Interviewer: Let's begin with the surface the binder covers. The target is a DksA C4-type domain-containing protein from Bacillaceae, and the binder is a nanobody. Here are the two sequences, each numbered straight along the chain.
Target: MYESIRHELLVMRDELKQSLYRNTASTNPQVRQYIQDDLDDVERALLKLEIGVFGVDESTGAQIPYHKLSALPTARTEEEIMYH
Starting binder: QVQLQESGGGLVQAGGSLRLSCAASGSIESIEFMGWYRQAPGKEREQVAGIMKDDLPFYADSVKGRFTISRDNDTVYLQMNSLKPEDTAVYYCAAHEIDPDTARIKKVYWGQGTQVTVSS

Predicted starting complex, target first:
Amino acid sequence: MYESIRHELLVMRDELKQSLYRNTASTNPQVRQYIQDDLDDVERALLKLEIGVFGVDESTGAQIPYHKLSALPTARTEEEIMYH
Amino acid sequence: QVQLQESGGGLVQAGGSLRLSCAASGSIESIEFMGWYRQAPGKEREQVAGIMKDDLPFYADSVKGRFTISRDNDTVYLQMNSLKPEDTAVYYCAAHEIDPDTARIKKVYWGQGTQVTVSS
């Protein structure tokens, strides 16, 4: 069930937002961009959950198996999970 | 408030094409997902296609390969090719406002609908 995944994503989002806030005034722009990229990935996954398209492989359109999604909830393709 | 203006519906023979458009206006900054739903007489409204702010598209299985969604600024387009009588329905544009705190749908804004009729 996706409620556990949603909870994890919300925790990740809040941590990334806090990290971005802490890095506003003095952080190398490249480090800020990495944090922003991770936050974008988390927010995309949360949106997918809310609109009912979570787990659809963006390249093939096929449903990614749950056990793979639970390992990497921000994955956009099944292939991405294999390389983690 | 968000207002949605739909256009492009009509009558077409099977195998033909139509292009729907949906222009969004108003307070659109928190709209994260826009798309089309359709409702045939006596059937439930169903999702057809949608597009996220970053232009990532999604399609129902019944229209994959035949329909293409795209966005230009605040206007979303649905190109419908190889139309079938089964595609006959009222098509509704929808815009999804997301609560930034909860990541839940706060509100869905609907257009008035445009009729698509595919004759055999």
């Amino acid at each position: 069930m996706y409620e556990s995944i949603r909870h994890e994503l919300l925790v990740m989002r809040d941590e990334l937002k806090q990290s971005l806030y802490r890095n506003t005034a003095s952080t190398n722009p490249q480090v800020r961009q990495y944090i922003q990229d991770d936050l974008d990935d988390v927010e995309r996954a949360l949106l997918k959950l809310e609109i009912g398209v979570f787990g659809v492989d963006e390249s093939t359109g096929a449903q990614i198996p749950y056990h793979k999604l639970s390992a990497l909830p921000t994955a956009r393709t099944e292939e991405e999970i294999m390389y983690h | 408030q968000v207002q949605l203006q739909e256009s492009g519906g009509g009558l077409v023979q099977a195998g033909g094409s139509l292009r729907l458009s949906c222009a969004a206006s108003g307070s659109i900054e928190s709209i994260e997902f826009m798309g089309w739903y359709r409702q045939a007489p006596g059937k439930e409204r169903e999702q057809v296609a949608g597009i996220m702010k970053d232009d990532l598209p999604f399609y129902a299985d019944s229209v994959k390969g035949r329909f293409t969604i795209s966005r230009d600024n605040d206007t979303v387009y649905l190109q419908m090719n190889s139309l079938k009588p089964e595609d006959t329905a009222v098509y509704y544009c929808a815009a999804h406002e997301i609560d930034p705190d909860t990541a839940r749908i706060k509100k869905v804004y609907w257009g008035q609908g445009t009729q698509v009729t595919v004759s055999s």
What does that surface offer?

Designer: Mostly one helix, where greasy L46, L47 and I51 sit among charged E43, R44, K48 and E50. R6 and R13 come from another helical stretch, and loops add V53, V56, E58, G61 and R76. In the starting binder, F33 in CDR1 packs on I51, CDR2 reaches R44 and the loops, and CDR3 runs along L46, L47, E50 and the two arginines. Every structure and every outcome we discuss is a model's prediction, not a laboratory result.

Interviewer: Take F33Y in CDR1 with P57A in CDR2. Are they predicted to impair binding to the target?

Designer: No, the model predicts improved binding, so this variant becomes the template. Y33 still packs on the target's I51, as F33 did, and residue 57 has no steady contact either way. The binder's F58 also gains packing on V56. The contacts don't show which substitution helps.

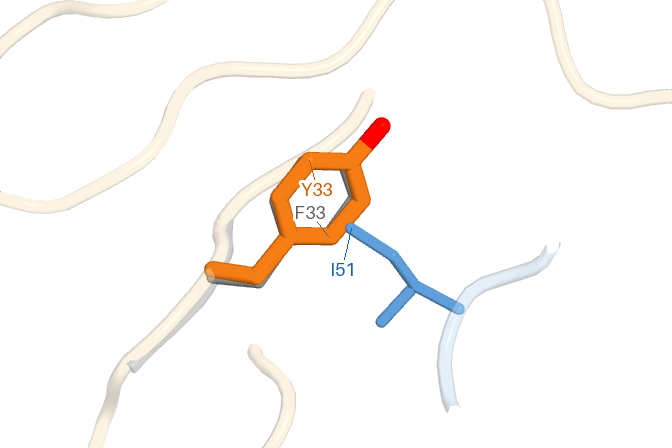
The F33Y substitution, with the old side chain in gray, the new one in orange and target residue I51 in blue. Throughout, dashed lines are the polar contacts of just the one model drawn; some don't hold up in repeat predictions, and the text doesn't count them.

Interviewer: Next, Y33F with R104Y in CDR3. Is the binder predicted to be less effective with these?

Designer: Yes, far less effective by prediction, so the template stays. F33 keeps its packing on I51. R104 forms a salt bridge with the target's E50, despite sitting near the like-charged R6. Y104 still packs on both but carries no charge to pair with E50, which probably hurts, though the two substitutions aren't separated.

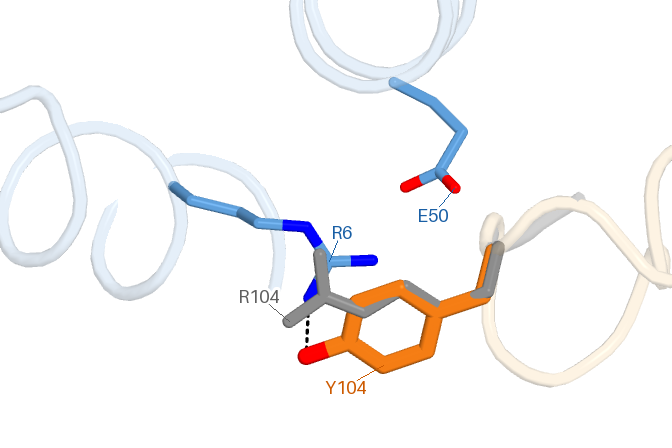
The R104Y substitution beside target residues R6 and E50.

Interviewer: What's the predicted binding outcome of Y33I plus D54N, the latter in CDR2?

Designer: A reduction, and the template is kept. I33 packs on I51 and adds L47, so greasy contact isn't lost there. But D54 has a salt bridge with the target's R44, and neutral N54 hardly contacts it. The hydrogen bond from K64 to the backbone of G61 goes too. Losing the charge pair is a likely contributor.

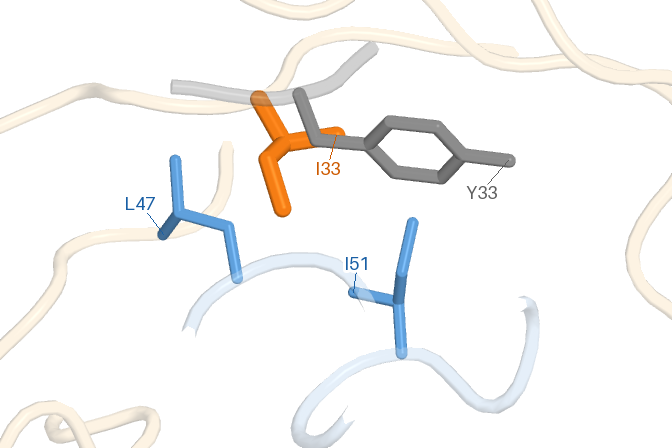
The Y33I substitution beside target residues L47 and I51.

Interviewer: I wonder if you could help me understand the predicted effect of L56A in CDR2 and A103I in CDR3 on how well the binder recognises the target.

Designer: Recognition is predicted to improve, and the template now carries both. L56 packed on the target's E58, and A56 makes only slight contact. A103 touched L46 alone, while I103 packs on R13, E43, L46 and L47. D54 also gains a salt bridge with R76. The larger greasy side chain at 103 plausibly helps, but the pair was changed together.

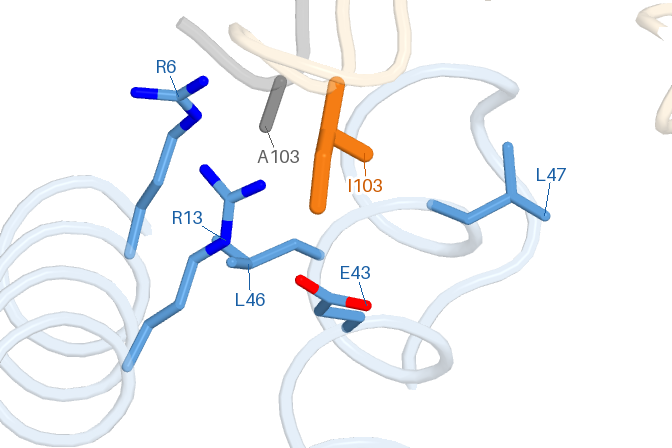
The A103I substitution among target residues R6, R13, E43, L46 and L47.

Interviewer: Claim: the variant with E32R in CDR1 and D101I in CDR3 is predicted to bind about as well as the template. True or false?

Designer: True, about equally in the model, and the template is unchanged. R32 packs on the target's L47 just as E32 did. Residue 101 bonds to R13 through its own backbone, and that bond survives the new side chain. With the contacts preserved, a flat result is unsurprising.

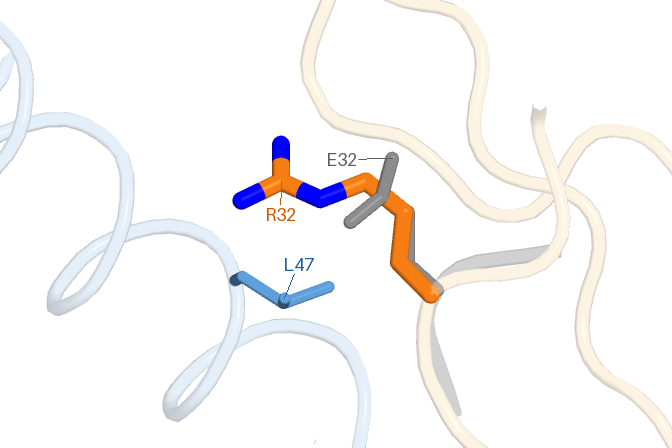
The E32R substitution beside target residue L47.

Interviewer: I'm deciding whether to order the variant with Y33I and P100S, the second in CDR3. Is it predicted to bind better or worse than the template?

Designer: Worse; predicted binding drops, and the template stays. I33 again packs on L47 and I51, and S100 keeps the backbone hydrogen bond to the target's R13. The losses are elsewhere: F58 no longer packs on V56 or E58, and M52 trades R44 for K48. Those may matter, but the contacts don't say which substitution is responsible.

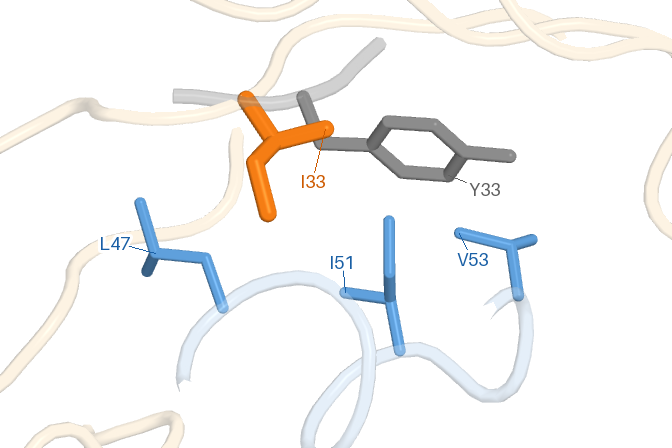
The Y33I substitution beside target residues L47, I51 and V53.

Interviewer: Do D54Y and T102V, in CDR2 and CDR3, impair predicted binding?

Designer: No; predicted binding is left intact, with no gain to carry forward. D54 has salt bridges with the target's R44 and R76. Y54 gives those up but packs on both arginines and on E58, with a hydrogen bond to E58 as well. That broad aromatic contact may compensate for the lost charge. Residue 102 has only marginal contact with R6 and R13 in either form.

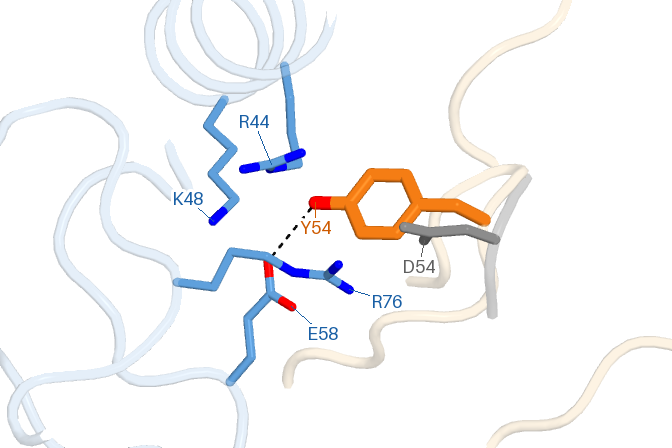
The D54Y substitution among target residues R44, K48, E58 and R76.

Interviewer: Do Y33E and P100W render the binder less effective, by prediction?

Designer: No; it is predicted to be equally effective, and the template stands. E33 still packs on I51. W100 keeps the backbone bond to R13 and adds packing on the target's E43 and L47. The extra contact from a large aromatic might offset a cost from putting a charge at 33, but nothing here tests that.

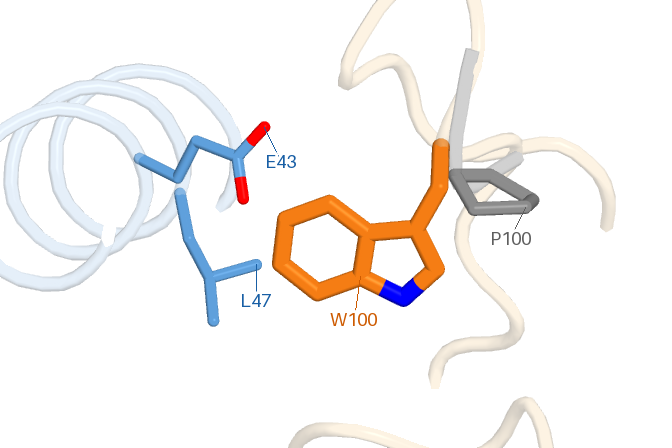
The P100W substitution beside target residues E43 and L47.

Interviewer: What's the predicted outcome of D54E with P100L?

Designer: No meaningful shift, so the template is retained. E54 holds the salt bridge with the target's R44 but not the one with R76. L100 keeps the backbone bond to R13. Preserving the negative charge at 54 is a reasonable explanation for the steady prediction.

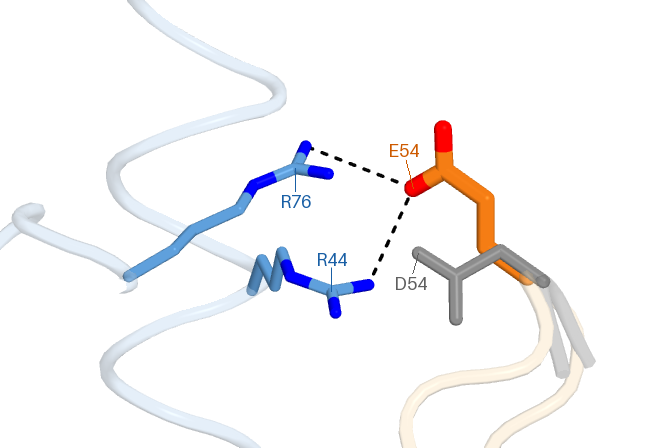
The D54E substitution beside target residues R44 and R76.

Interviewer: Two CDR3 substitutions now, I98L and I103V. How are they predicted to affect recognition of the target?

Designer: Recognition is predicted to suffer, and the template stays. L98 packs on L47 as I98 did. V103, being smaller, keeps R13 and L46 but loses E43 and L47, though its backbone gains a hydrogen bond to R6. The reduced packing at 103 is the likelier cause, without being isolated.

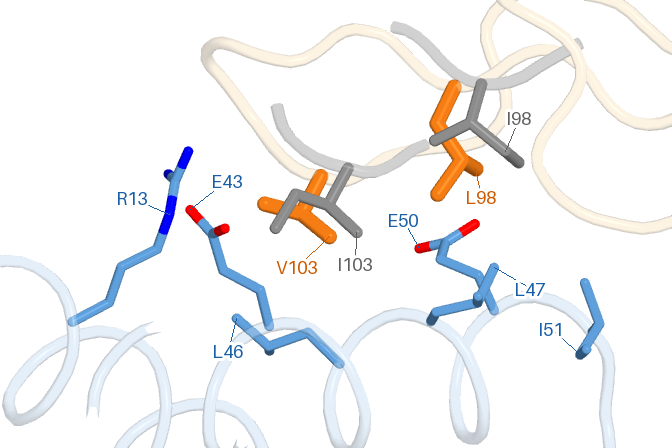
The I98L and I103V substitutions among target residues R13, E43, L46, L47, E50 and I51.

Interviewer: Claim: K53R in CDR2 plus H96I in CDR3 gives a variant predicted to bind about as well as the template. True or false?

Designer: False; the variant is predicted to bind better, and it becomes the template. H96 has no steady target contact, whereas I96 packs on I51, a greasy side chain meeting another. Y33 also picks up V53. Residue 53 has no steady contact before or after, so I96 is the more visible candidate for the gain.

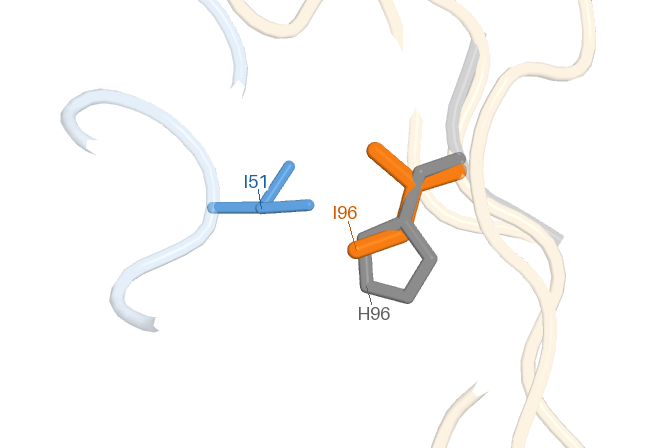
The H96I substitution beside target residue I51.

Interviewer: Suppose I might order the variant with A56S and R104I. Better or worse than the template, by prediction?

Designer: Worse, so the template is kept. S56 gains hydrogen bonds to the target's R44 and E58, where A56 has only light contact. I104 still packs on E50 but cannot form R104's salt bridge. The new polar contacts evidently don't make up the predicted deficit, and the lost charge pair is a plausible reason.

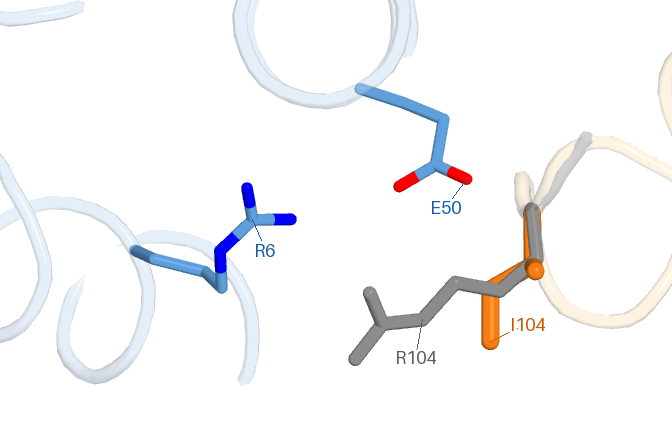
The R104I substitution beside target residues R6 and E50.

Interviewer: Do R104G and I105V, neighbours in CDR3, impair predicted binding?

Designer: Yes, binding is predicted to be impaired, and the template stays. G104 has no side chain to pair with E50. V105 loses both the packing on E50 and the backbone hydrogen bond that I105 makes there. Together they strip most of the binder's hold on that one target residue, which probably explains the drop.

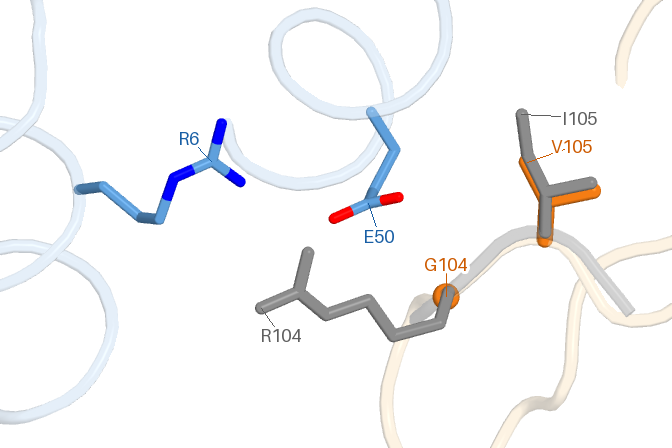
The R104G and I105V substitutions beside target residues R6 and E50.

Interviewer: Would D54P and F58Y, both in CDR2, make the binder less effective in the model?

Designer: Yes, far less effective by prediction, and the template holds. P54 has no steady contact, so the salt bridges with R44 and R76 vanish. Y58 still packs on V53 and V56 but not E58. The whole pose shifts, costing I98's packing on L47 and P100's bond to R13. Losing the charge at 54 may contribute, but the shift blurs any single cause.

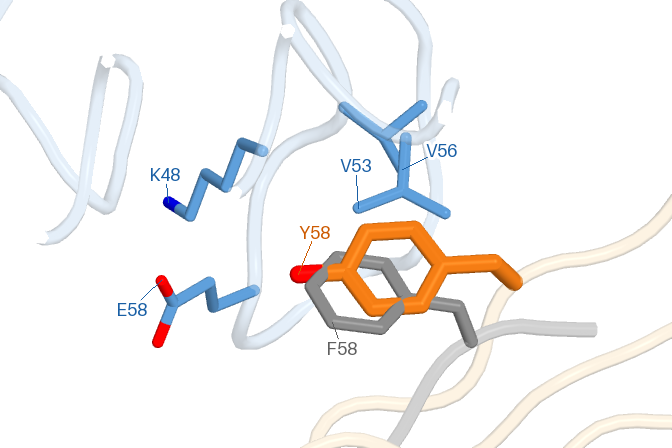
The F58Y substitution among target residues K48, V53, V56 and E58.

Interviewer: What's the predicted outcome of M52Q, in CDR2, with R104Q?

Designer: A large reduction, leaving the template in place. M52 packs on the target's R44, L47 and K48, and R104 pairs with E50. The model settles on no trustworthy placement for this variant, so its new contacts can't be read. Swapping a greasy side chain for a polar one and removing a charge are both possible causes.

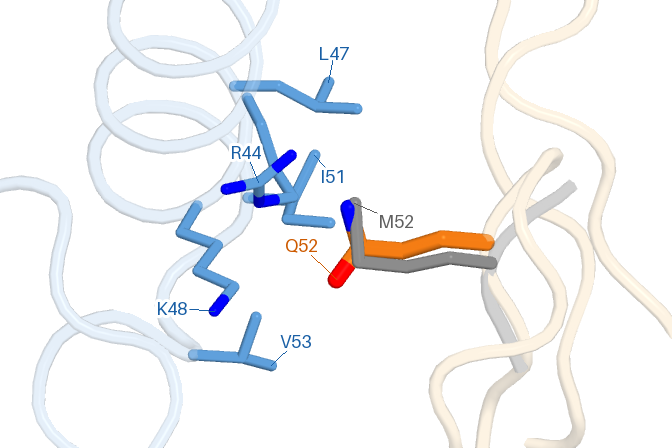
The M52Q substitution among target residues R44, L47, K48, I51 and V53.

Interviewer: And E32W with F58V: how is recognition of the target predicted to change?

Designer: It suffers badly in the prediction, and the template is unchanged. W32 leaves L47 and packs on E58. V58, much smaller than F58, only grazes V53 and V56. The pose shifts, and D54's salt bridge with R76 and K64's bond to G61 disappear. Lost bulk at 58 may be part of it, but E32W can't be excluded.

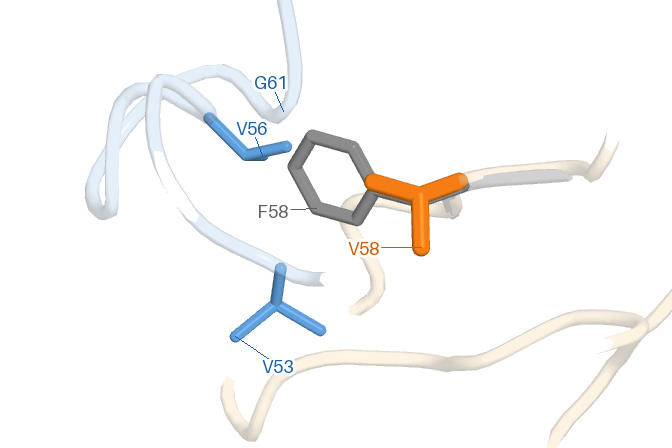
The F58V substitution beside target residues V53, V56 and G61, with the old binder laid onto the new pose.

Interviewer: So which design is the overall best?

Designer: The template from the K53R and H96I variant. It carries F33Y, K53R, L56A, P57A, H96I and A103I, and is predicted to bind far better than the starting binder.
Best design: QVQLQESGGGLVQAGGSLRLSCAASGSIESIEYMGWYRQAPGKEREQVAGIMRDDAAFYADSVKGRFTISRDNDTVYLQMNSLKPEDTAVYYCAAIEIDPDTIRIKKVYWGQGTQVTVSS

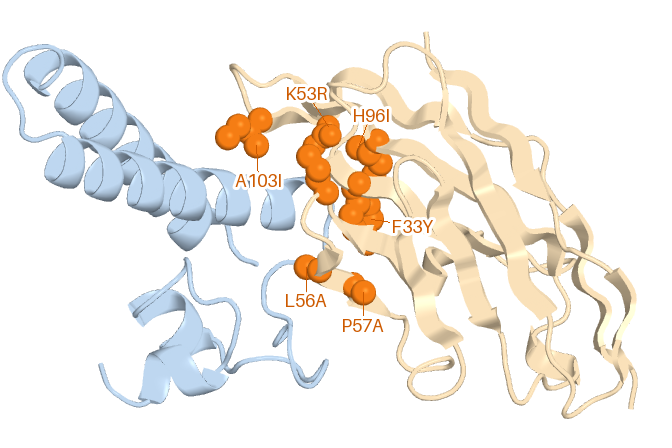
The whole final complex, with the target in pale blue, the binder in pale orange and the side chains that differ from the start as orange spheres.

Interviewer: What does this target want from a binder?

Designer: The predictions favor greasy side chains over the helix: isoleucine at 96 against I51, isoleucine at 103 across L46 and L47, and probably methionine at 52. They favor phenylalanine at 58 against V53 and V56; both replacements came with large predicted losses, though never alone. Arginine at 104, facing E50, looks most worth keeping: all four variants that replaced it were predicted worse, each with a partner substitution. At 54, aspartate or glutamate suits R44, and tyrosine is tolerated, while asparagine and proline appeared only in weaker variants. Position 33 is less clear: tyrosine is in the best design, isoleucine appeared twice in poorer variants, and glutamate came through level beside P100W. Positions 100 and 101 reach R13 through their backbones, so their side chains look freer to vary. Avoid shrinking 103 or 58, or stripping the charge from 104.